# Antibody Fv mutants against a ubiquitin-like protein

Target, a ubiquitin-like protein (possibly one domain of it): MITAKTSSGFEIELDENIFRKDTELTEAMVFLDTDASGKCLFTAINHLLGPEGKKRLYEHLRTPEGTVALDDLAKAFGELVSCIKDGKNSASSPT

Starting Fv, numbered sequentially along each chain: VH: QVQLVQSGAEVQKPGASVKVSCKASGYDFDFYTMNWVRQATGQGLEWMGWMLHLIDKEGYAQKFQGRVTLTRNTSISTAYMELTSLRSEDTAVYYCATFQRESFSSPNKKAYWGQGTLVTVSS VL: DIQLTQSPSSLSASVGDSVTITCRASQGDSDYLAWYQQRPGKVPEVLIYAVSNLASGVPSRFSGSGSGTDFTLTISSLQPEDVATYYCQKLDYNSRTFGQGTRLEIK

Backbone model:
């Protein structure tokens, strides 16, 4: 388990081996660029965080108007994934 | 602007190997899947494989399994395709390509292709 | 790997015509099907993604439809600049196969 933090201050413990264990997560990420519906982002979040982690992230990102912006959710997901290293110390993604 | 700039043309003999590079700019290189596609003169498009650079995962067309290797160096935003045991039928233009969106809330998507790298395999 | 068969392999039509190109997949488990246009001497460009969604900047005379194993690209009111080879591609985790292409010529 590792501690992952987003630029918005969300923090959660993640399994650093998740990409070796969860093919559905990897598949969802591969299709993020081609999916028109947004379903793959939600699937990836569900698999990365689980139901409790997803609930916490939604509440963290929720606006005073009661909504969760899709682009804020996508940004947080990318940041959380970037915190995970797949058994080697890879260079950080350029920003 | 999204740009994919590939290495220059190669001439190789049968049995040799080639490694084509693809330097990316203007987008999140790690987050988006990159595809490798080739096209022989007067022929159709042939998909070779994909790579999702952030998690170091790749998939290959069955035809190329065992002969193609996709890698990347994230610190310089560069992807690589290596093809081994070259044959004359591997003579083609090789492309890297990515499919981009402006944001997850936008329906706007566009494909970006490298300029292509001609690989010629001849005795 | 999924196999894709396009029909017809080539066609010739007049400006203003409506034409239809079909793509049949050997398996029908996803709707991640795209259509590409490749003009002579150019790199391919995406027209349609996820069966029926127009890519950025693509004219509305292009449309896509289908499901399962049978998909179509329709070009209404054909224009001279539509001279190209058209490809379908089915995007799967394990393969992203292209159809063999359809060459469109204008009379």
């Amino acid at each position: 388990m590792i501690t992952a933090k987003t630029s918005s201050g969300f923090e959660i413990e993640l399994d650093e081996n998740i990409f070796r264990k969860d093919t559905e997560l990897t598949e969802a990420m591969v299709f993020l660029d081609t999916d028109a519906s947004g379903k793959c982002l939600f699937t990836a979040i569900n698999h990365l965080l689980g139901p409790e982690g997803k609930k916490r992230l939604y509440e963290h990102l929720r606006t005073p108007e009661g909504t969760v912006a899709l682009d804020d959710l996508a940004k947080a997901f990318g940041e959380l994934v970037s915190c995970i290293k797949d058994g080697k110390n890879s260079a950080s993604s350029p920003t | 602007q999204v740009q994919l700039v590939q290495s220059g043309a190669e001439v190789q003999k049968p049995g040799a190997s080639v490694k084509v590079s693809c330097k990316a700019s203007g987008y999140d290189f790690d987050f988006y899947t990159m595809n490798w596609v080739r096209q022989a003169t007067g022929q159709g498009l042939e998909w070779m494989g994909w790579m999702l650079h952030l998690i170091d995962k790749e998939g290959y067309a069955q035809k190329f399994q065992g002969r193609v290797t996709l890698t990347r160096n994230t610190s310089i935003s560069t992807a690589y395709m290596e093809l081994t045991s070259l044959r004359s039928e591997d003579t083609a233009v090789y492309y890297c390509a990515t499919f981009q969106r402006e944001s997850f809330s936008s329906p706007n998507k566009k494909a970006y292709w490298g300029q292509g790298t001609l690989v010629t395999v001849s005795s | 790997d999924i196999q894709l068969t396009q029909s017809p392999s080539s066609l010739s039509a007049s400006v203003g015509d409506s034409v239809t190109i079909t793509c049949r997949a050997s398996q029908g488990d996803s709707d991640y099907l795209a259509w590409y246009q490749q003009r002579p001497g150019k790199v391919p460009e995406v027209l349609i993604y996820a069966v029926s969604n127009l890519a950025s900047g693509v004219p509305s005379r292009f449309s896509g439809s289908g499901s399962g194993t049978d998909f179509t690209l329709t070009i209404s009111s054909l224009q001279p600049e539509d001279v190209a080879t058209y490809y379908c591609q089915k995007l799967d985790y394990n393969s992203r196969t292209f159809g063999q292409g359809t060459r469109l010529e204008i009379k």

All structures and binding changes here were predicted by computer, not measured in the lab.

## 1. Heavy 55, 99 and 104

With heavy Ile55 to Tyr, Phe99 to Tyr and Phe104 to Lys applied, predicted binding fell sharply, and the starting design stayed. Phe104 in CDR-H3 had lain against target Leu32, Leu41, Leu70 and Ala74, with a backbone hydrogen bond to Asp71. Lys104 only grazed Asp71, and heavy Ser105 lost its bonds there. Tyr55 traded target Met29 for Val81, while Tyr99 added Asp33. Removing a ring from a hydrophobic patch was the likeliest cause, though it was not tested alone.

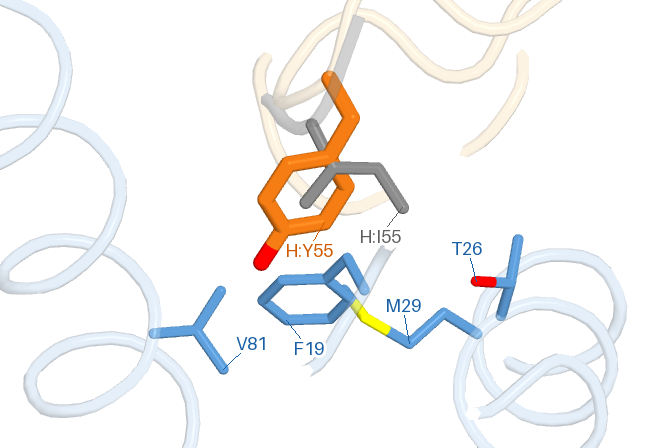
Heavy Ile55 to Tyr near target Phe19, Thr26, Met29 and Val81, with the old side chain gray, the new one orange and target residues blue. Here and below, any dashes link polar atoms that lie close in one sampled model; the text counts only contacts that most of the models share.

## 2. Heavy 30

Versus the best design so far, heavy Asp30 to Glu was predicted to bind about equally well and was not kept. Neither acid held a lasting target contact from this CDR-H1 position.

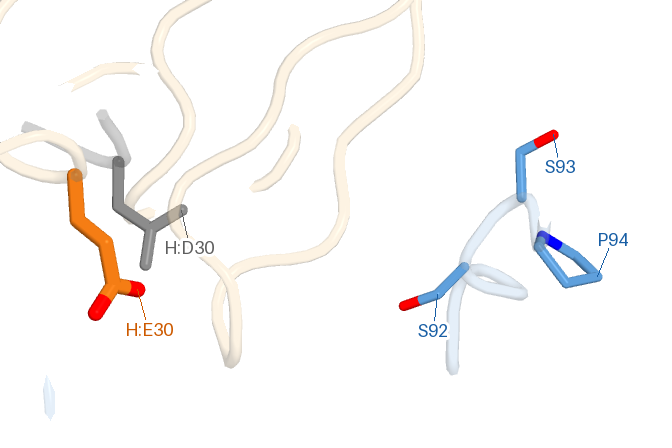
Heavy Asp30 to Glu, with target Ser92, Ser93 and Pro94.

## 3. Light 96

For light Arg96 to Tyr, the computed binding outlook was negative, and the change was dropped. The CDR-L3 arginine had hydrogen-bonded to the backbone of target Val30, whereas tyrosine leaned on Thr34. Light Tyr32 and Tyr93 lost target Phe31, although light Leu91 gained it. The ring probably unsettled its neighbors' packing.

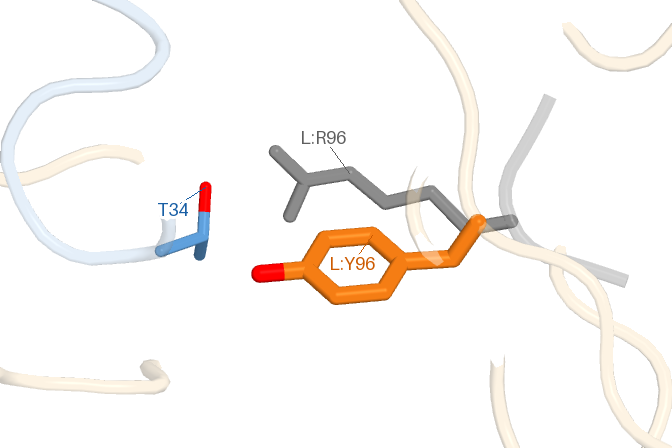
Light Arg96 to Tyr beside target Thr34, with the old binder laid onto the new pose.

## 4. Heavy 55, light 32 and 96

When heavy Ile55 to Glu, light Tyr32 to Asn and light Arg96 to Val were applied, predicted binding dropped steeply, and the mutant was discarded. The original residues had met target Phe19 and Met29, Phe31 and Asp35, and the Val30 backbone, respectively. The mutant could not be placed reliably, so its contacts offered no explanation.

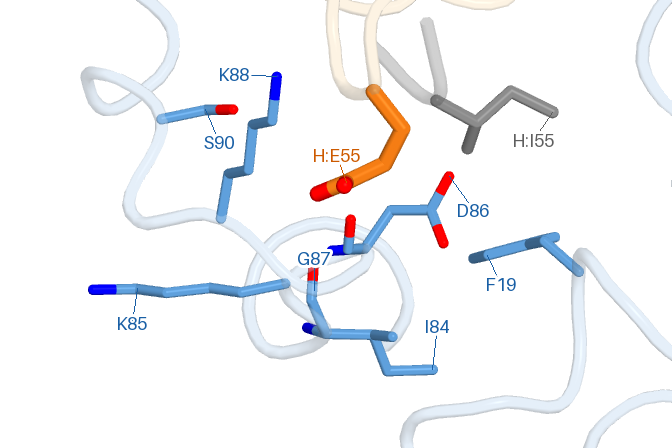
Heavy Ile55 to Glu laid onto the earlier design's pose, near target Phe19, Ile84, Lys85 and Asp86.

## 5. Heavy 54 and 103, light 49

Against the best design so far, heavy Leu54 to Ile, heavy Ser103 to Asp and light Tyr49 to Trp gave similar predicted binding and were not kept. Ile54 retained target Val81 and exchanged Ser82 for Lys85. Trp49 added target Thr34 to Ala36, while Asp103 brought a like charge close to target Asp71. Gains and losses may have cancelled.

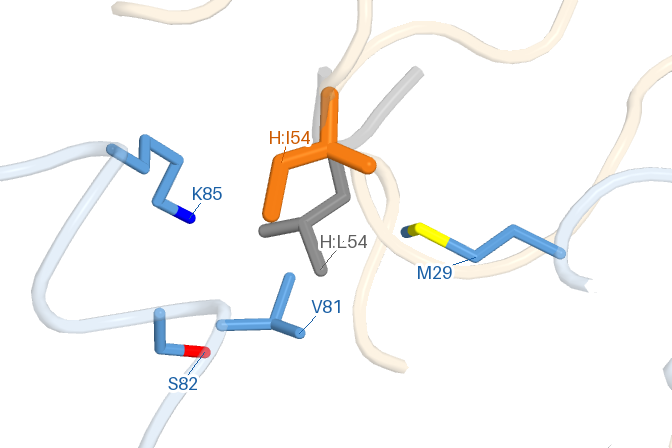
Heavy Leu54 to Ile, with target Met29, Val81, Ser82 and Lys85.

## 6. Heavy 103

The computed outlook for heavy Ser103 to Arg was neutral, so serine stayed. Arginine turned a glancing contact with target Asp71 into a salt bridge. Such pairs can yield little when water competes for both charges, which may have applied here.

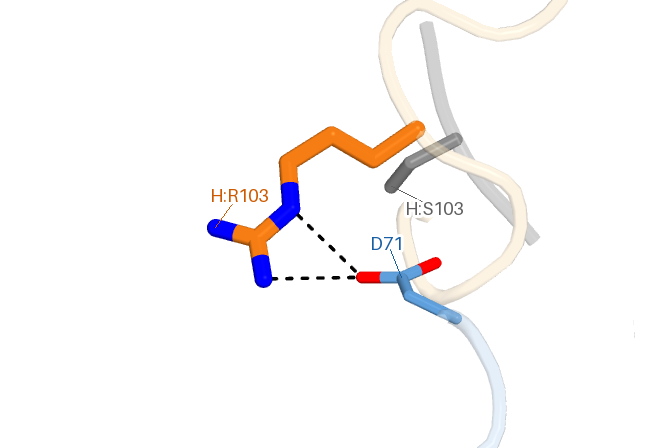
Heavy Ser103 to Arg beside target Asp71.

## 7. Heavy 103

With heavy Ser103 to Tyr applied, predicted binding stayed flat, and the change was set aside. Like serine, tyrosine only brushed target Asp71. The tolerance of acid, base and ring suggested that this side chain mattered little.

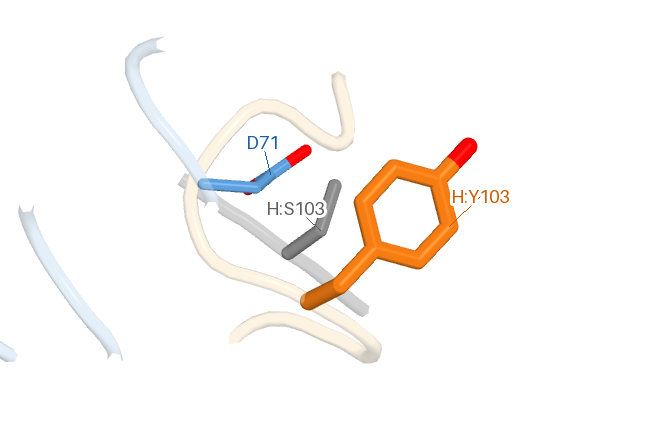
Heavy Ser103 to Tyr beside target Asp71.

## 8. Heavy 101, light 32 and 92

Versus the best design so far, heavy Arg101 to Tyr, light Tyr32 to Pro and light Asp92 to Glu were predicted to bind worse and were dropped. Tyr101 gave up a hydrogen bond to the target Asp35 backbone for one to the Asp33 backbone. Pro32 lost the ring's contacts with target Phe31 and Asp35, and Glu92 remained peripheral. A looser hold on this stretch plausibly accounted for the decline.

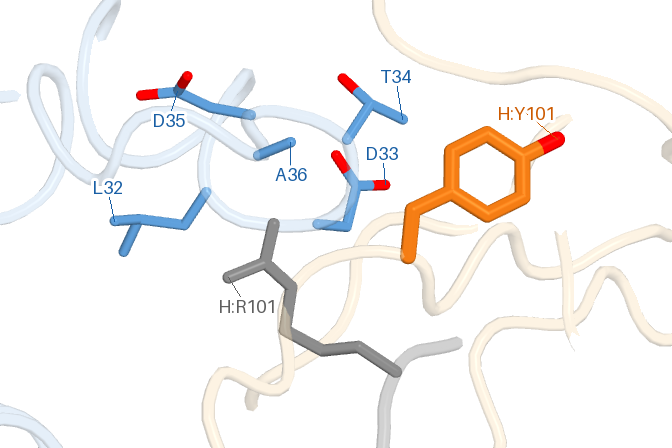
Heavy Arg101 to Tyr, with target Leu32 through Ala36.

## 9. Heavy 31, 33 and 104

For heavy Phe31 to Tyr, Thr33 to Asn and Phe104 to Tyr, the computed outlook was positive, and this mutant became the best design so far. Tyr104 kept target Leu41, Leu70, Ala74 and the Asp71 bond, trading Leu32 for Gly38. Tyr31 left target Leu32 and Phe77 but hydrogen-bonded to the Glu79 backbone. Asn33 lost threonine's bond to target Val30, while heavy Asp30 gained a salt bridge to target Lys85. Tyrosine offers both a ring and a hydroxyl, but no single change could be credited.

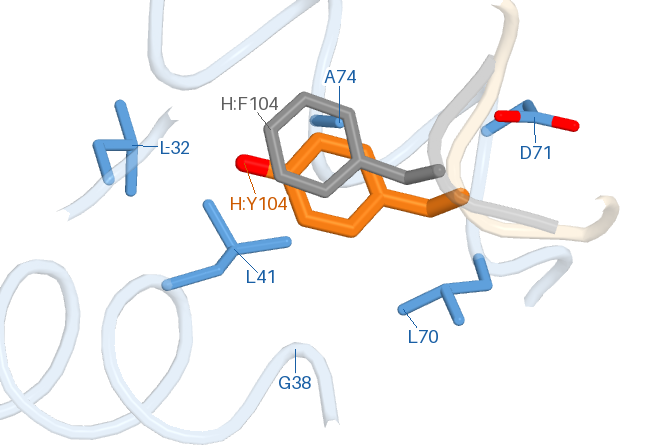
Heavy Phe104 to Tyr, with target Leu32, Gly38, Leu41, Leu70, Asp71 and Ala74.

## 10. Heavy 32

When heavy Tyr32 to His was applied, predicted binding held level, so tyrosine stayed. Histidine hydrogen-bonded to target Asp33, which tyrosine had only skimmed, but that bond was apparently not enough.

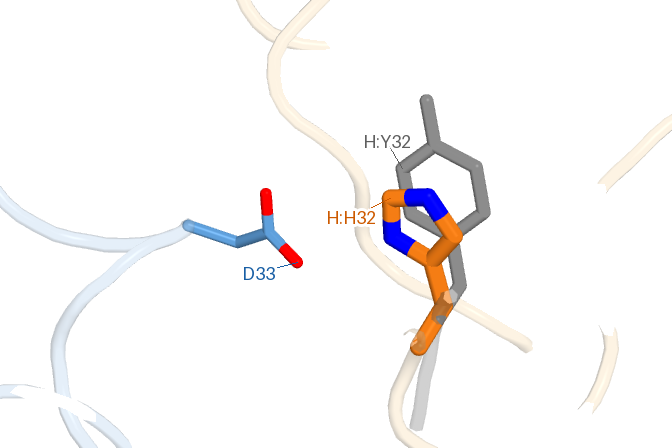
Heavy Tyr32 to His beside target Asp33.

## 11. Heavy 31 and 99, light 32

Relative to the best design so far, heavy Tyr31 to His, heavy Phe99 to Trp and light Tyr32 to Arg left predicted binding about the same and were not kept. His31 retained target Gly78 without the Glu79 bond. The larger Trp99 covered target Asp33 and Thr34, perhaps compensating, while Arg32 released Thr34 and Asp35 but held Phe31.

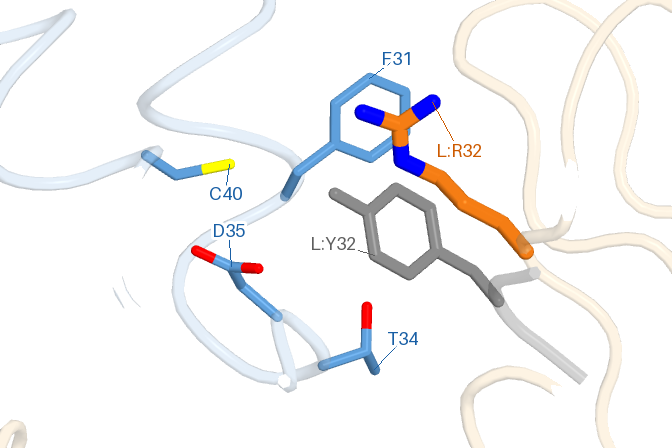
Light Tyr32 to Arg, with target Phe31, Thr34, Asp35 and Cys40.

## 12. Heavy 52 and 56, light 49

The computed outlook for heavy Leu52 to Trp, heavy Asp56 to Ser and light Tyr49 to Arg was negative, and none was retained. Leu52 in CDR-H2 had rested on target Met29 and Val30. Trp52 reached Phe19, Thr26 and Met29 in a shifted pose, and heavy Leu54 lost target Met29 and Val81. Ser56 sat clear of the target, and Arg49 loosened the contact with Ala36. Tryptophan may have been too bulky.

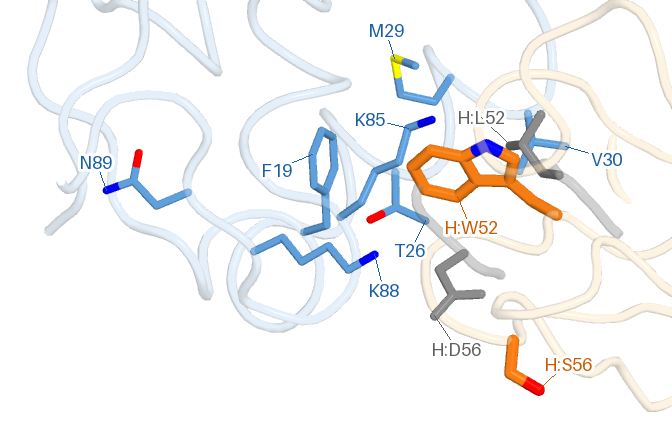
Heavy Leu52 to Trp and Asp56 to Ser, with target Phe19, Thr26, Met29, Val30 and Lys85.

## 13. Heavy 52, 54 and 99

With heavy Leu52 to Asp, Leu54 to Ile and Phe99 to Arg applied, predicted binding went down, and the mutant was dropped. Asp52 lost target Val30 and hardly reached Met29, although Ile54 gained Phe19 and Lys85 in place of Ser82, and Arg99 hydrogen-bonded to Thr34. Together with the tryptophan mutant, this hinted that heavy 52 suited a medium hydrophobic side chain.

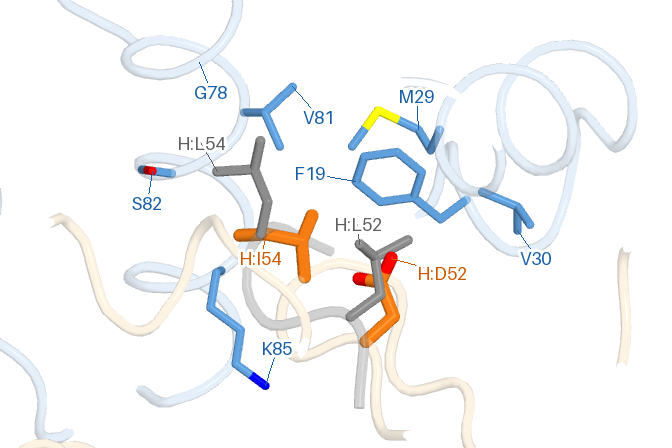
Heavy Leu54 to Ile and Leu52 to Asp, with target Phe19, Met29, Val30, Val81 and Lys85.

## 14. Heavy 54 and 108, light 32

Versus the best design so far, heavy Leu54 to Ile, heavy Asn108 to Thr and light Tyr32 to Arg were predicted to bind better, and all were carried forward. Ile54 kept target Val81, leaving Met29 and Ser82 for Lys85. Arg32 retained only target Phe31, and heavy 108 stayed off the target. Meanwhile, heavy Tyr31 gained target Phe77 and Val81, and heavy Ile55 gained Thr26. The benefit may have been indirect, since Ile54 and Arg32 had each appeared in mutants that did not improve.

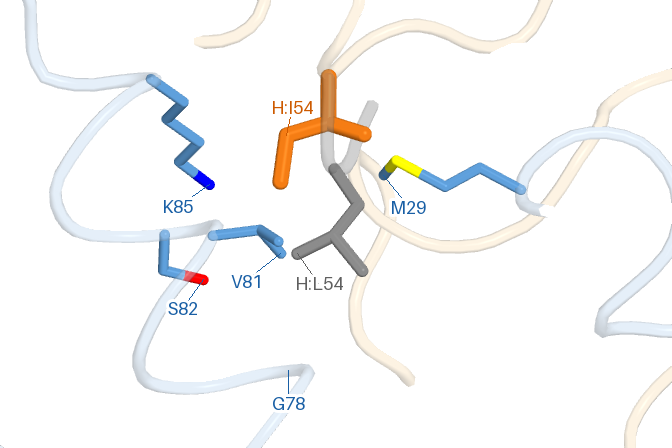
Heavy Leu54 to Ile, with target Met29, Gly78, Val81, Ser82 and Lys85.

## 15. Heavy 50, 55 and 105

For heavy Trp50 to Gly, Ile55 to Val and Ser105 to Val, the computed outlook was neutral, and none was kept. Val55 preserved isoleucine's contacts with target Phe19, Thr26 and Met29. Gly50 lost target Val30, and Val105 lost serine's bonds to Asp71. New hydrogen bonds from heavy Ser103 to target Asp71 and heavy Asn33 to target Asp33 may have compensated.

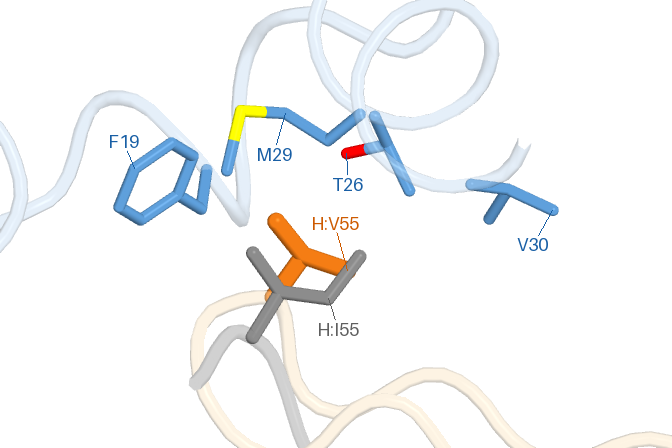
Heavy Ile55 to Val, with target Phe19, Thr26, Met29 and Val30.

## 16. Heavy 32

When heavy Tyr32 to His was applied to the updated design, predicted binding went up, and the change was kept. Tyrosine had by now lost touch with the target. Histidine lay against target Asp33 and hydrogen-bonded to it, while heavy Arg101 gained a contact and a backbone bond there. This wider network may explain why a change that was neutral in mutant 10 now helped.

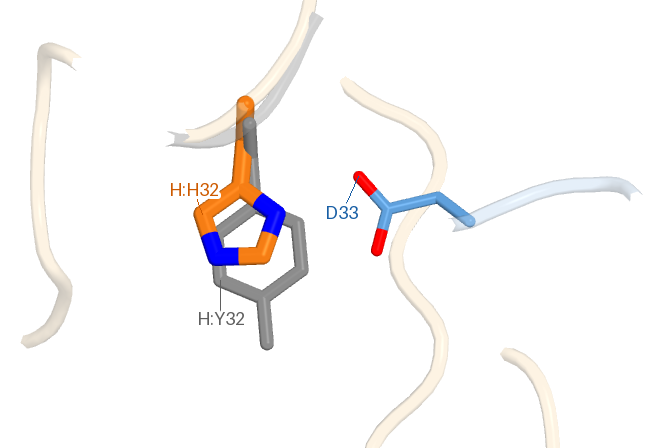
Heavy Tyr32 to His beside target Asp33.

## 17. Heavy 31 and 99, light 96

Against the best design so far, heavy Tyr31 to His, heavy Phe99 to Trp and light Arg96 to Phe were predicted to bind worse and were dropped. His31 hydrogen-bonded to target Gly78 and Ser82 but gave up Leu32, Phe77 and Val81. Trp99 only skimmed target Asp33 and Thr34, and Phe96 met Phe31 where arginine had grazed Val30. Both heavy changes had been tolerated in mutant 11, so Phe96 or the loss of Tyr31's by now broader packing was suspect.

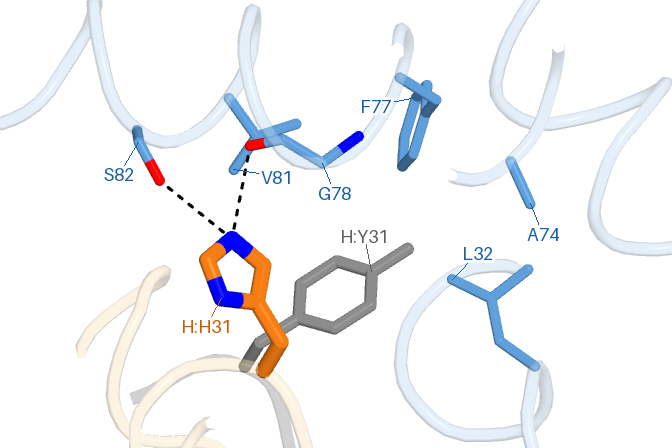
Heavy Tyr31 to His, with target Leu32, Phe77, Gly78, Val81 and Ser82.

## The best design and what the predictions favored

Mutant 16 was the best overall, with a confidently modelled interface and far better predicted binding than the start. It carried heavy Tyr31, His32, Asn33, Ile54, Tyr104 and Thr108, plus light Arg32.

Final sequence: VH: QVQLVQSGAEVQKPGASVKVSCKASGYDFDYHNMNWVRQATGQGLEWMGWMLHIIDKEGYAQKFQGRVTLTRNTSISTAYMELTSLRSEDTAVYYCATFQRESYSSPTKKAYWGQGTLVTVSS VL: DIQLTQSPSSLSASVGDSVTITCRASQGDSDRLAWYQQRPGKVPEVLIYAVSNLASGVPSRFSGSGSGTDFTLTISSLQPEDVATYYCQKLDYNSRTFGQGTRLEIK

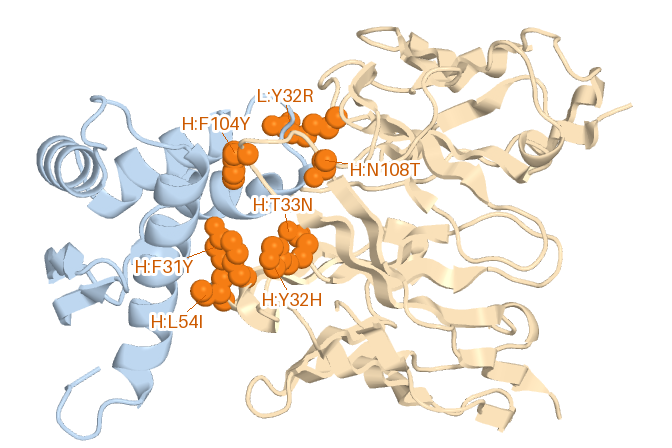
The final complex, with the target pale blue, the binder pale orange and side chains that differ from the start as orange spheres.

The predictions favored hydrophobic cover for the target's helices: an aromatic ring at heavy 104 against Leu41, Leu70 and Ala74, and tyrosine at heavy 31 against Leu32, Phe77, Gly78 and Val81. Medium aliphatic residues at heavy 52, 54 and 55 suited target Phe19, Met29, Val30 and Val81, with light Arg32 and Tyr93 covering Phe31. Around target Asp33 and Asp35, the favored design offered hydrogen bonds from heavy His32, Arg101 and Lys109.

The predictions argued against replacing light Arg96, and, from combined changes only, against lysine at heavy 104, glutamate at heavy 55, and bulk or charge at heavy 52. An added polar contact was not reliably a gain: a salt bridge from heavy 103 made little difference, and heavy His32 helped only once its surroundings had changed.